Engineer: The binder covers a patch of strands, with neighboring helices and loops, on a type II toxin-antitoxin system RelE/ParE family toxin from Paenibacillaceae.

The target sequence is: MDWTYSSTKKMQRLLKGLNKRAPSVYAEILNRQQRIVADPDQGYSLSGDLREFRSYDFKHQGIAIRICYVCNERDAHIVFVYCGTRENFYKDVKNYLFH

The starting design, a 94-residue minibinder, is: MTRKEELKKYKKRLEEAFKKFDIEAVFEIVEELMENIGFGPDEFKRYYRFLRSATSPGFYAVVVLMVIENLEDKIDEEDGDSEEDEEEEEEEEE

Here is the predicted structure of the unmutated complex.
Amino acid sequence: MDWTYSSTKKMQRLLKGLNKRAPSVYAEILNRQQRIVADPDQGYSLSGDLREFRSYDFKHQGIAIRICYVCNERDAHIVFVYCGTRENFYKDVKNYLFH
Amino acid sequence: MTRKEELKKYKKRLEEAFKKFDIEAVFEIVEELMENIGFGPDEFKRYYRFLRSATSPGFYAVVVLMVIENLEDKIDEEDGDSEEDEEEEEEEEE
């Protein structure tokens, strides 16, 4: 199955900032996005208010990184919503989506 | 009405319709945006398609958010000073 994808403006801004500050982390996130596009079932479903969203978690050079995304199976389309390295990832995603 | 004022009106209408869970109003607003050549209608055609095909409330909500973000960018572009706003936006989210 060939998935297409897009990104929220927040995701785009986060990636732009990472490209300036930490190009190695940025490059790895792009690589992991391609892995998600190849098989979006790799991520796990979040809980509660975010139960329809998935998180793909990995480590890069000792840094824990999480990518939040959502899928629309009808169109085989993925939206990358948010990425972060902070302990408060769930709270940050809720704040972005719900205000 | 200026273009900036018109964009702000669309953004407000869309936010209100979304908060009320008024799906028909959301579709109508994005359809108006899709038909308005001055706002970049090809982008809104894609959003409209995604809204109509959404299989979950989460995907629908994210697409509405993407439309709102697109409108915010267009409003900032009307000022011609988007770099300053972009910088503030990156640093002040809490």

How do they meet?

Analyst: The binder's fourth helix lays Phe59, Val62, Leu65 and Met66 across a largely hydrophobic surface that includes target Val70, Val79, Val81 and Leu97. At one end, binder Ser53 and Thr55 hydrogen-bond to target Asn72. At the other, binder Glu69 and Asp73 meet target Lys9. All structures and effects here are computed, with no experimental measurement behind them. Each trial is compared with the baseline, the best design so far.

Engineer: The first trial combines Phe50Tyr and Ala54Val. Phe50, in the third helix, rests against target Asp75 and His77, and Ala54, in the following loop, grazes Asn72. What happens?

Analyst: The pair ranks far worse. The prediction settles on no reliable binding arrangement, so there are no new contacts to read, and this trial alone cannot say which replacement is responsible.

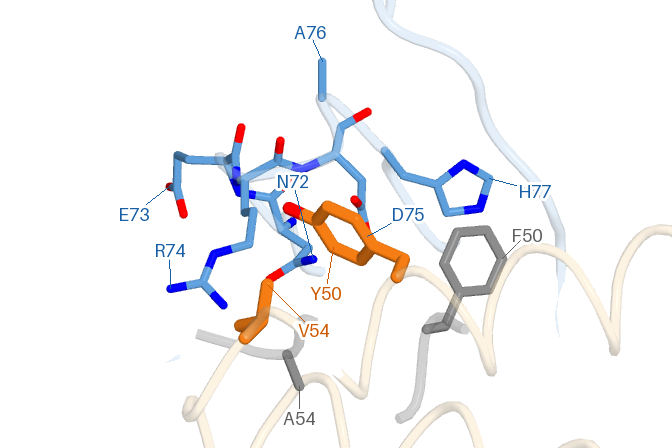
Phe50Tyr and Ala54Val, overlaid on the earlier pose near target Asn72, Asp75 and His77, with old side chains gray, new ones orange and target residues blue. Throughout, dashed lines are the polar contacts of just the one model drawn; the text goes by what most predictions agree on, which may be fewer bonds.

Engineer: What about Thr55His? This loop threonine hydrogen-bonds to target Asn72 through both backbone and side chain, and leans on Arg74.

Analyst: It scores far below the baseline. Histidine keeps only the backbone bond. Threonine's short hydroxyl-bearing side chain probably fits Asn72 in a way that a larger ring cannot.

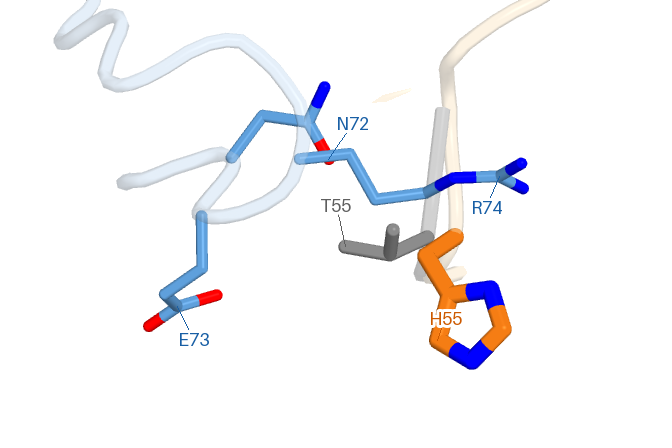
Thr55His beside target Asn72, Glu73 and Arg74.

Engineer: And Ala54Ser with Thr55Pro, changing both the light touch and those hydrogen bonds at target Asn72?

Analyst: That is a predicted loss. Ser54 only brushes the target, and Pro55 sits against Asn72 without bonding to it. Other contacts rearrange, including a new salt bridge from binder Arg49 to target Asp75. Proline has neither a hydroxyl nor a backbone NH, a plausible cause, though the serine may contribute.

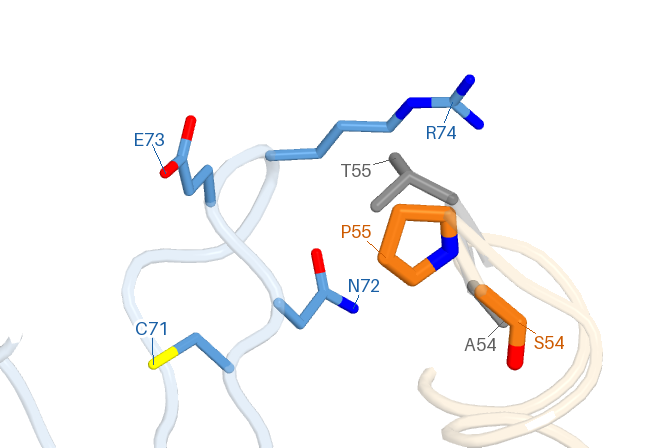
Thr55Pro and Ala54Ser near target Cys71, Asn72 and Arg74.

Engineer: Next is Ala61Arg, in the fourth helix. The alanine has no consistent contact with the target.

Analyst: The design is predicted to bind better, and it becomes the baseline. Arg61 hydrogen-bonds to the backbone of target Leu97 and lies against Leu97 and Phe98, although binder Leu65 loses touch with Tyr96. Arginine's length likely lets it cover hydrophobic surface beyond alanine's reach, while its tip finds a backbone carbonyl.

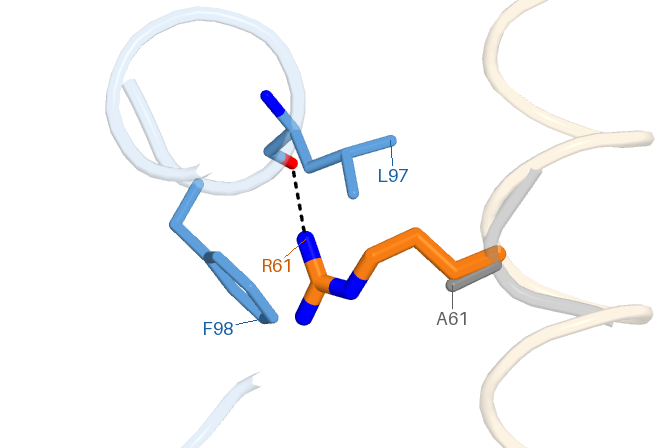
Ala61Arg with target Leu97 and Phe98.

Engineer: With Arg61 in place, what does Ala54Asp do? Ala54 makes only glancing contact with target Asn72 and Arg74.

Analyst: The predicted effect is strongly negative. Asp54 merely skims Arg74, with no salt bridge. The binder shifts, Ser53 and Thr55 lose their backbone bonds to target Asn72, and Thr55 comes away from Arg74. Position 54 may matter mainly for how it shapes the loop that presents its neighbors.

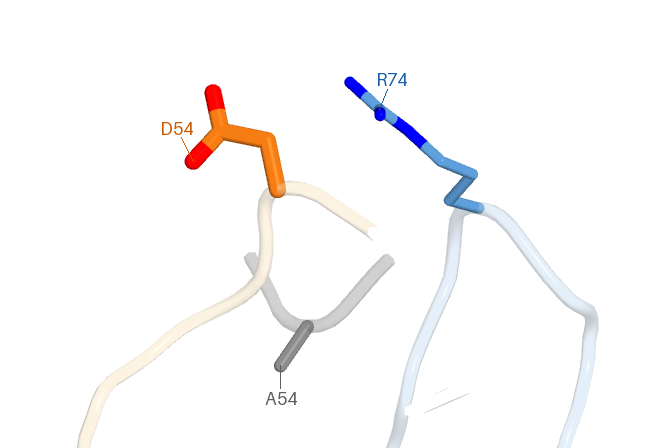
Ala54Asp near target Arg74, with the old binder overlaid on the new pose.

Engineer: How does Phe50Tyr fare alone? In this baseline, Phe50 rests on target His77.

Analyst: It ranks about level, so the baseline stays. Tyrosine keeps that contact and adds a hydrogen bond to His77, without evident benefit. This points toward Ala54Val as the trouble in the first trial, although the baseline has changed since.

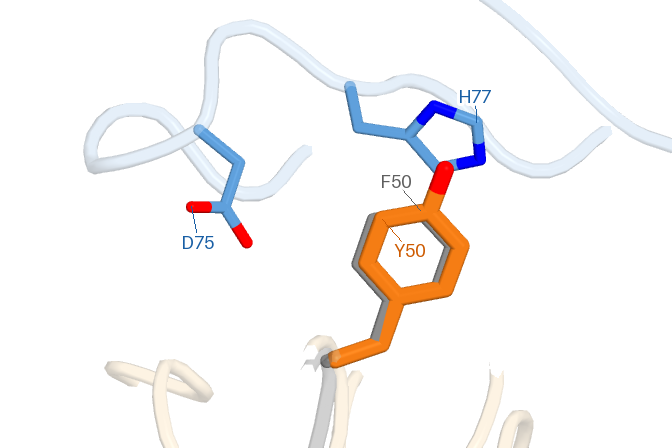
Phe50Tyr beside target Asp75 and His77.

Engineer: Now Met66Gln, in the fourth helix, where methionine lies against target Thr8 and Val79.

Analyst: The prediction is essentially unchanged, and Met66 stays. Glutamine retains both contacts and hydrogen-bonds to target Ser6 and the backbone of Ser7. It is similarly slender and flexible, and its new bonds may just repay the cost of taking an amide out of water.

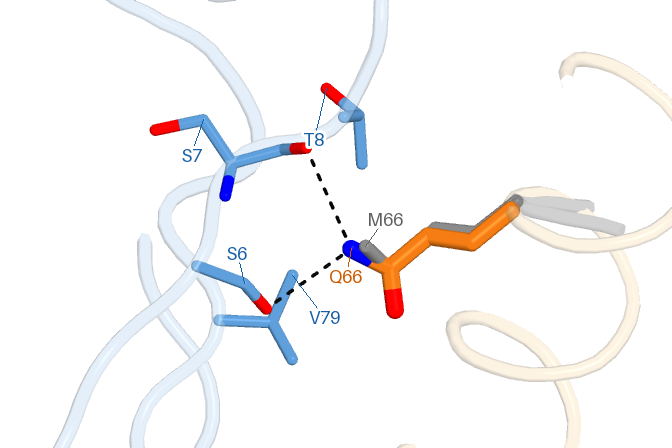
Met66Gln among target Ser6, Ser7, Thr8 and Val79.

Engineer: Take Ala54Gly with Met66Pro. The alanine grazes target Asn72 and Arg74, and the methionine covers Thr8 and Val79.

Analyst: Together they give a large predicted loss, and no dependable pose emerges. Proline within a helix interrupts its backbone hydrogen bonds, and glycine can loosen a loop. Either or both could be responsible.

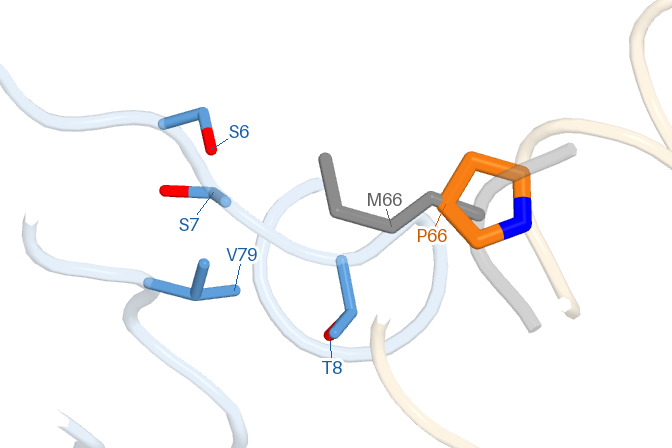
Met66Pro near target Ser6, Ser7, Thr8 and Val79.

Engineer: What about Glu69Trp? This fourth-helix glutamate hydrogen-bonds to target Tyr96 and the backbone of Lys9, and nestles against both residues.

Analyst: It ranks far worse. Tryptophan touches Thr8 and Tyr96 but makes neither hydrogen bond, and binder Met66 loses contact with target Val79. The site appears to need hydrogen-bond acceptors more than extra bulk.

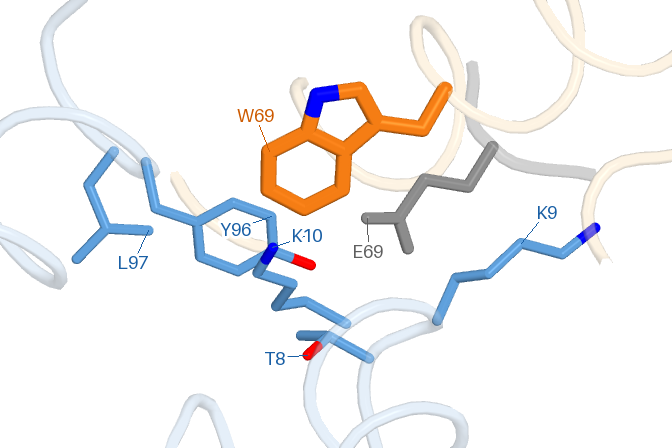
Glu69Trp near target Thr8, Lys9 and Tyr96.

Engineer: Arg46Met and Arg52Gln both fall in the third helix. Arg46 lightly touches target Thr4, Tyr5 and His77, and Arg52 just reaches Arg74.

Analyst: The pair scores below the baseline. Met46 has no stable target contact, and Gln52 still grazes Arg74. Such faint contacts do not explain the loss, and the two effects cannot be separated.

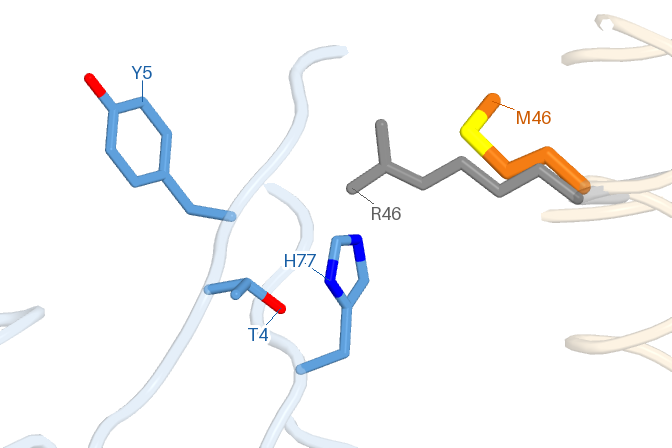
Arg46Met near target Thr4, Tyr5 and His77.

Engineer: And Phe50Asn, replacing the ring that rests on target His77?

Analyst: There is no appreciable predicted change, and it is not carried forward. Asparagine only brushes Asp75 and His77, while binder Ser53 settles against Asp75. An aromatic ring seems dispensable here.

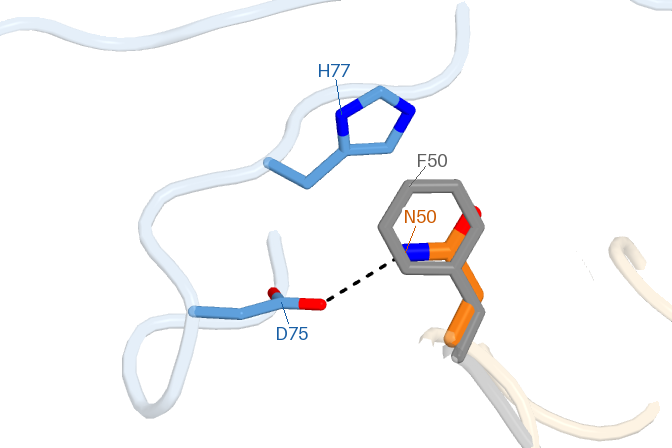
Phe50Asn beside target Asp75 and His77.

Engineer: Next, Phe59Ala with Glu69Gln. Phe59 sits on target Val70, Asn72, His77 and Val79, while Glu69 bonds to Tyr96 and the Lys9 backbone.

Analyst: This design is predicted to bind far worse. Ala59 touches only target Glu52. Gln69 bonds to the backbones of Ser7 and Lys9 but loses Tyr96. The binder moves, and its Ser53 lets go of target Asn72. Removing a large ring from the hydrophobic patch is a likely cause, but the glutamine's share is unknown.

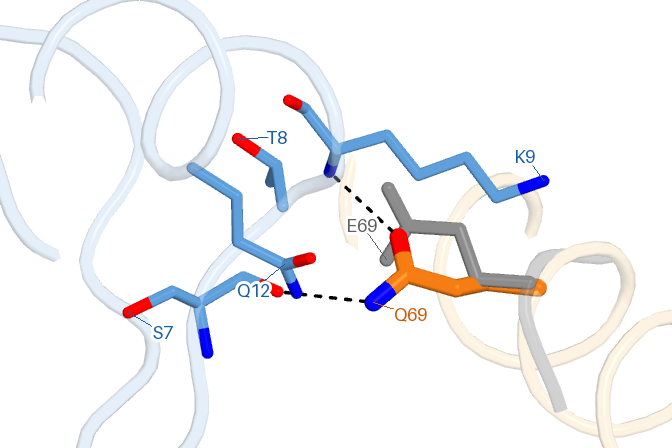
Glu69Gln near target Ser7, Thr8 and Lys9, with the old binder overlaid on the new pose.

Engineer: What of Glu31Lys with Leu65Ile? Glu31, in the second helix, has no lasting target contact. Leu65, in the fourth, touches target Leu97.

Analyst: They bring a predicted gain and join Arg61 in the baseline. The pose shifts, and Ile65 contacts both Tyr96 and Leu97, while Lys31 stays off the target. Isoleucine's branching may fit this hydrophobic spot better, but the charge reversal at position 31 could also contribute, and neither is tried alone.

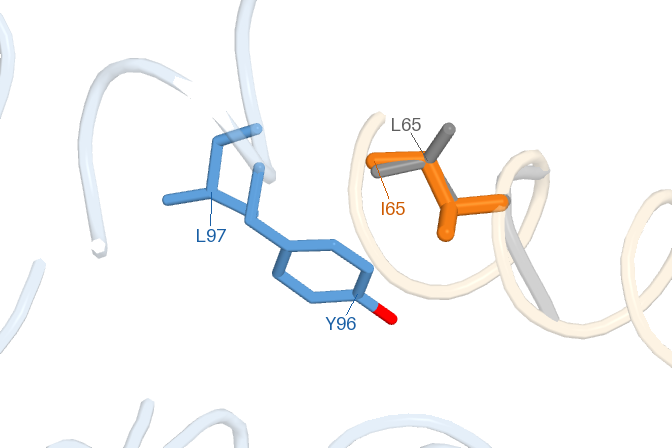
Leu65Ile against target Tyr96 and Leu97.

Engineer: Does Glu77Lys matter? That glutamate is farther along the fourth helix, with no regular target contact.

Analyst: It scores about the same, so the baseline holds. The lysine does not engage the target either, which probably explains the indifference.

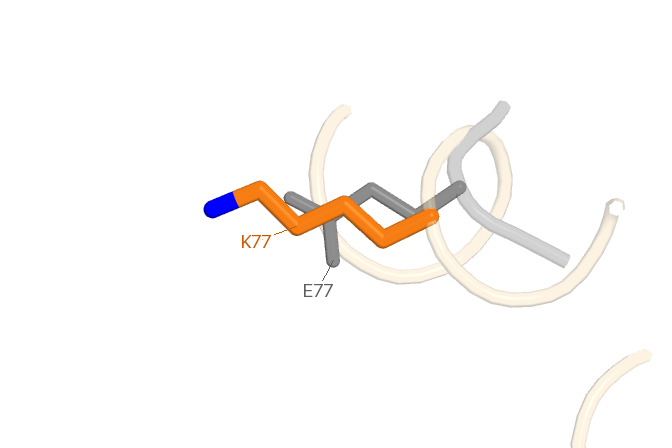
Glu77Lys, with no target residue close enough to show.

Engineer: And Glu92Lys, in the binder's acidic tail? The glutamate has no steady partner on the target.

Analyst: The predicted effect is neutral, and it is not kept. Lysine finds no partner either, so the sign of this charge seems unimportant.

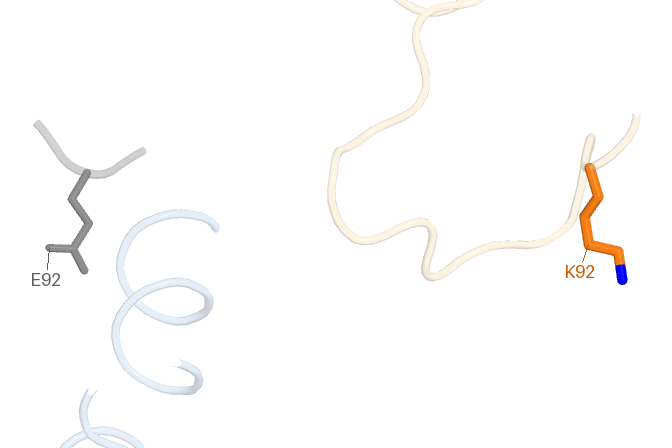
Glu92Lys, with the old binder overlaid on the new pose and no target residue close enough to show.

Engineer: What about Glu92Asp, shortening that same unpaired side chain while keeping its charge?

Analyst: The ranking barely moves, and Glu92 remains. Aspartate also forms no persistent contact, consistent with a loose stretch of chain.

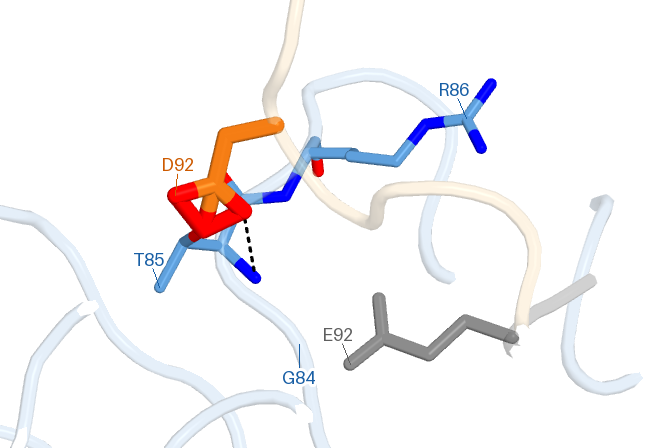
Glu92Asp near target Gly84, Thr85 and Arg86, with the old binder overlaid on the new pose.

Engineer: Now Arg46Lys with Met66Tyr. Arg46 skims target Thr4, Tyr5 and His77, and Met66 lies on Thr8 and Val79.

Analyst: The combination scores far below the baseline. Lys46 grazes Ser6, and Tyr66 meets Thr8 and Lys9 but not Val79. A rigid ring may not fit where slender methionine and glutamine do. However, both trials that replace Arg46 rank worse, so its removal may matter too.

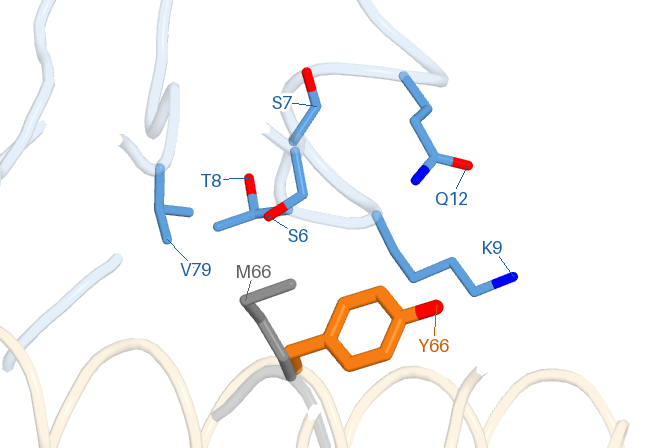
Met66Tyr near target Thr8, Lys9 and Val79.

Engineer: Consider Phe50Tyr with Asp73Glu. Phe50 now touches target Asp75 and His77. Asp73, in the fourth helix, lies against target Lys9 and forms a salt bridge with it.

Analyst: The pair ranks alongside the baseline and is not adopted. Tyr50 keeps its contacts and again hydrogen-bonds to His77, and Glu73 preserves the salt bridge. Lysine's flexibility probably accommodates either length of acid.

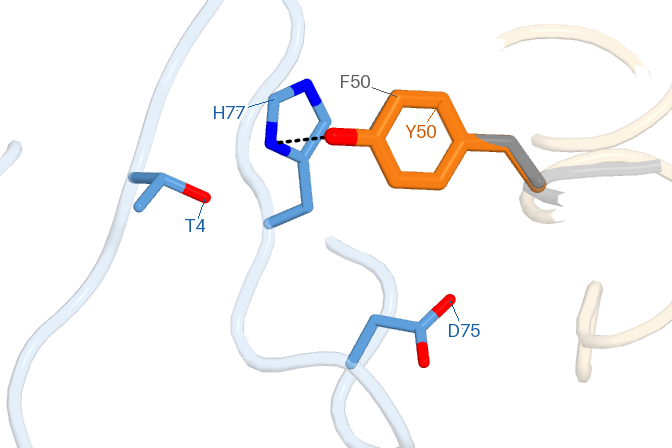
Phe50Tyr near target Thr4, Asp75 and His77.

Engineer: And Glu89Lys, at another tail position without a consistent target contact?

Analyst: There is neither a clear predicted gain nor a loss, so the baseline stands. Lys89 also stays unpaired, and this charge likewise seems to matter little.

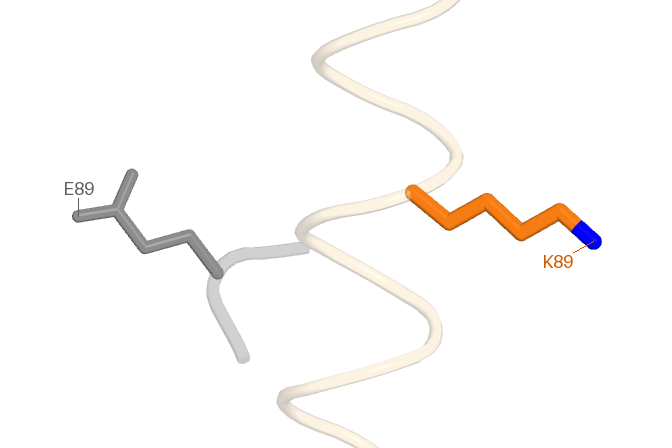
Glu89Lys, with the old binder overlaid on the new pose and no target residue close enough to show.

Engineer: Which design comes out best overall?

Analyst: The one carrying Glu31Lys, Ala61Arg and Leu65Ile. It ranks far better than the start, and its interface is predicted with confidence.

Its sequence is: MTRKEELKKYKKRLEEAFKKFDIEAVFEIVKELMENIGFGPDEFKRYYRFLRSATSPGFYRVVVIMVIENLEDKIDEEDGDSEEDEEEEEEEEE

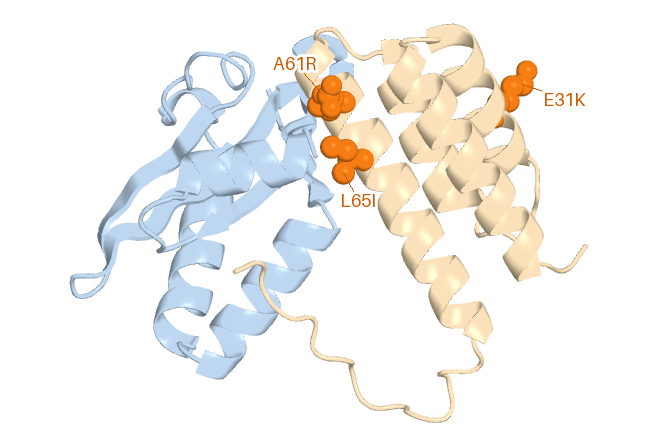
The final complex, with the target pale blue, the binder pale orange and the side chains that differ from the start as orange spheres.

Engineer: So what does this target want from a binder?

Analyst: The predictions favor a hydrophobic helix face with polar anchors at both ends. Binder Phe59 and Val62 cover the target's valine-rich strands, though neither is tested alone. A long arginine at 61, reaching target Leu97 and Phe98, is the one gain isolated to a single replacement. Isoleucine at 65 sits on target Tyr96 and Leu97, sharing its credit with Lys31. At 66, slender methionine or glutamine suits target Thr8 and Val79.

At one end, the predictions favor keeping the small hydroxyl-bearing Ser53 and Thr55 bonded to target Asn72, with alanine between them. At the other, they favor Glu69 bonded to target Tyr96 and the Lys9 backbone, with either acid at 73 pairing with Lys9. Position 50 tolerates tyrosine or asparagine, and single charge reversals at 77, 89 and 92 make little difference.

They disfavor aspartate at 54, histidine at 55 and tryptophan at 69. With less certainty, because these changes come in pairs, they also argue against other replacements at 54, proline at 55, proline or tyrosine at 66, shrinking Phe59 and giving up Arg46.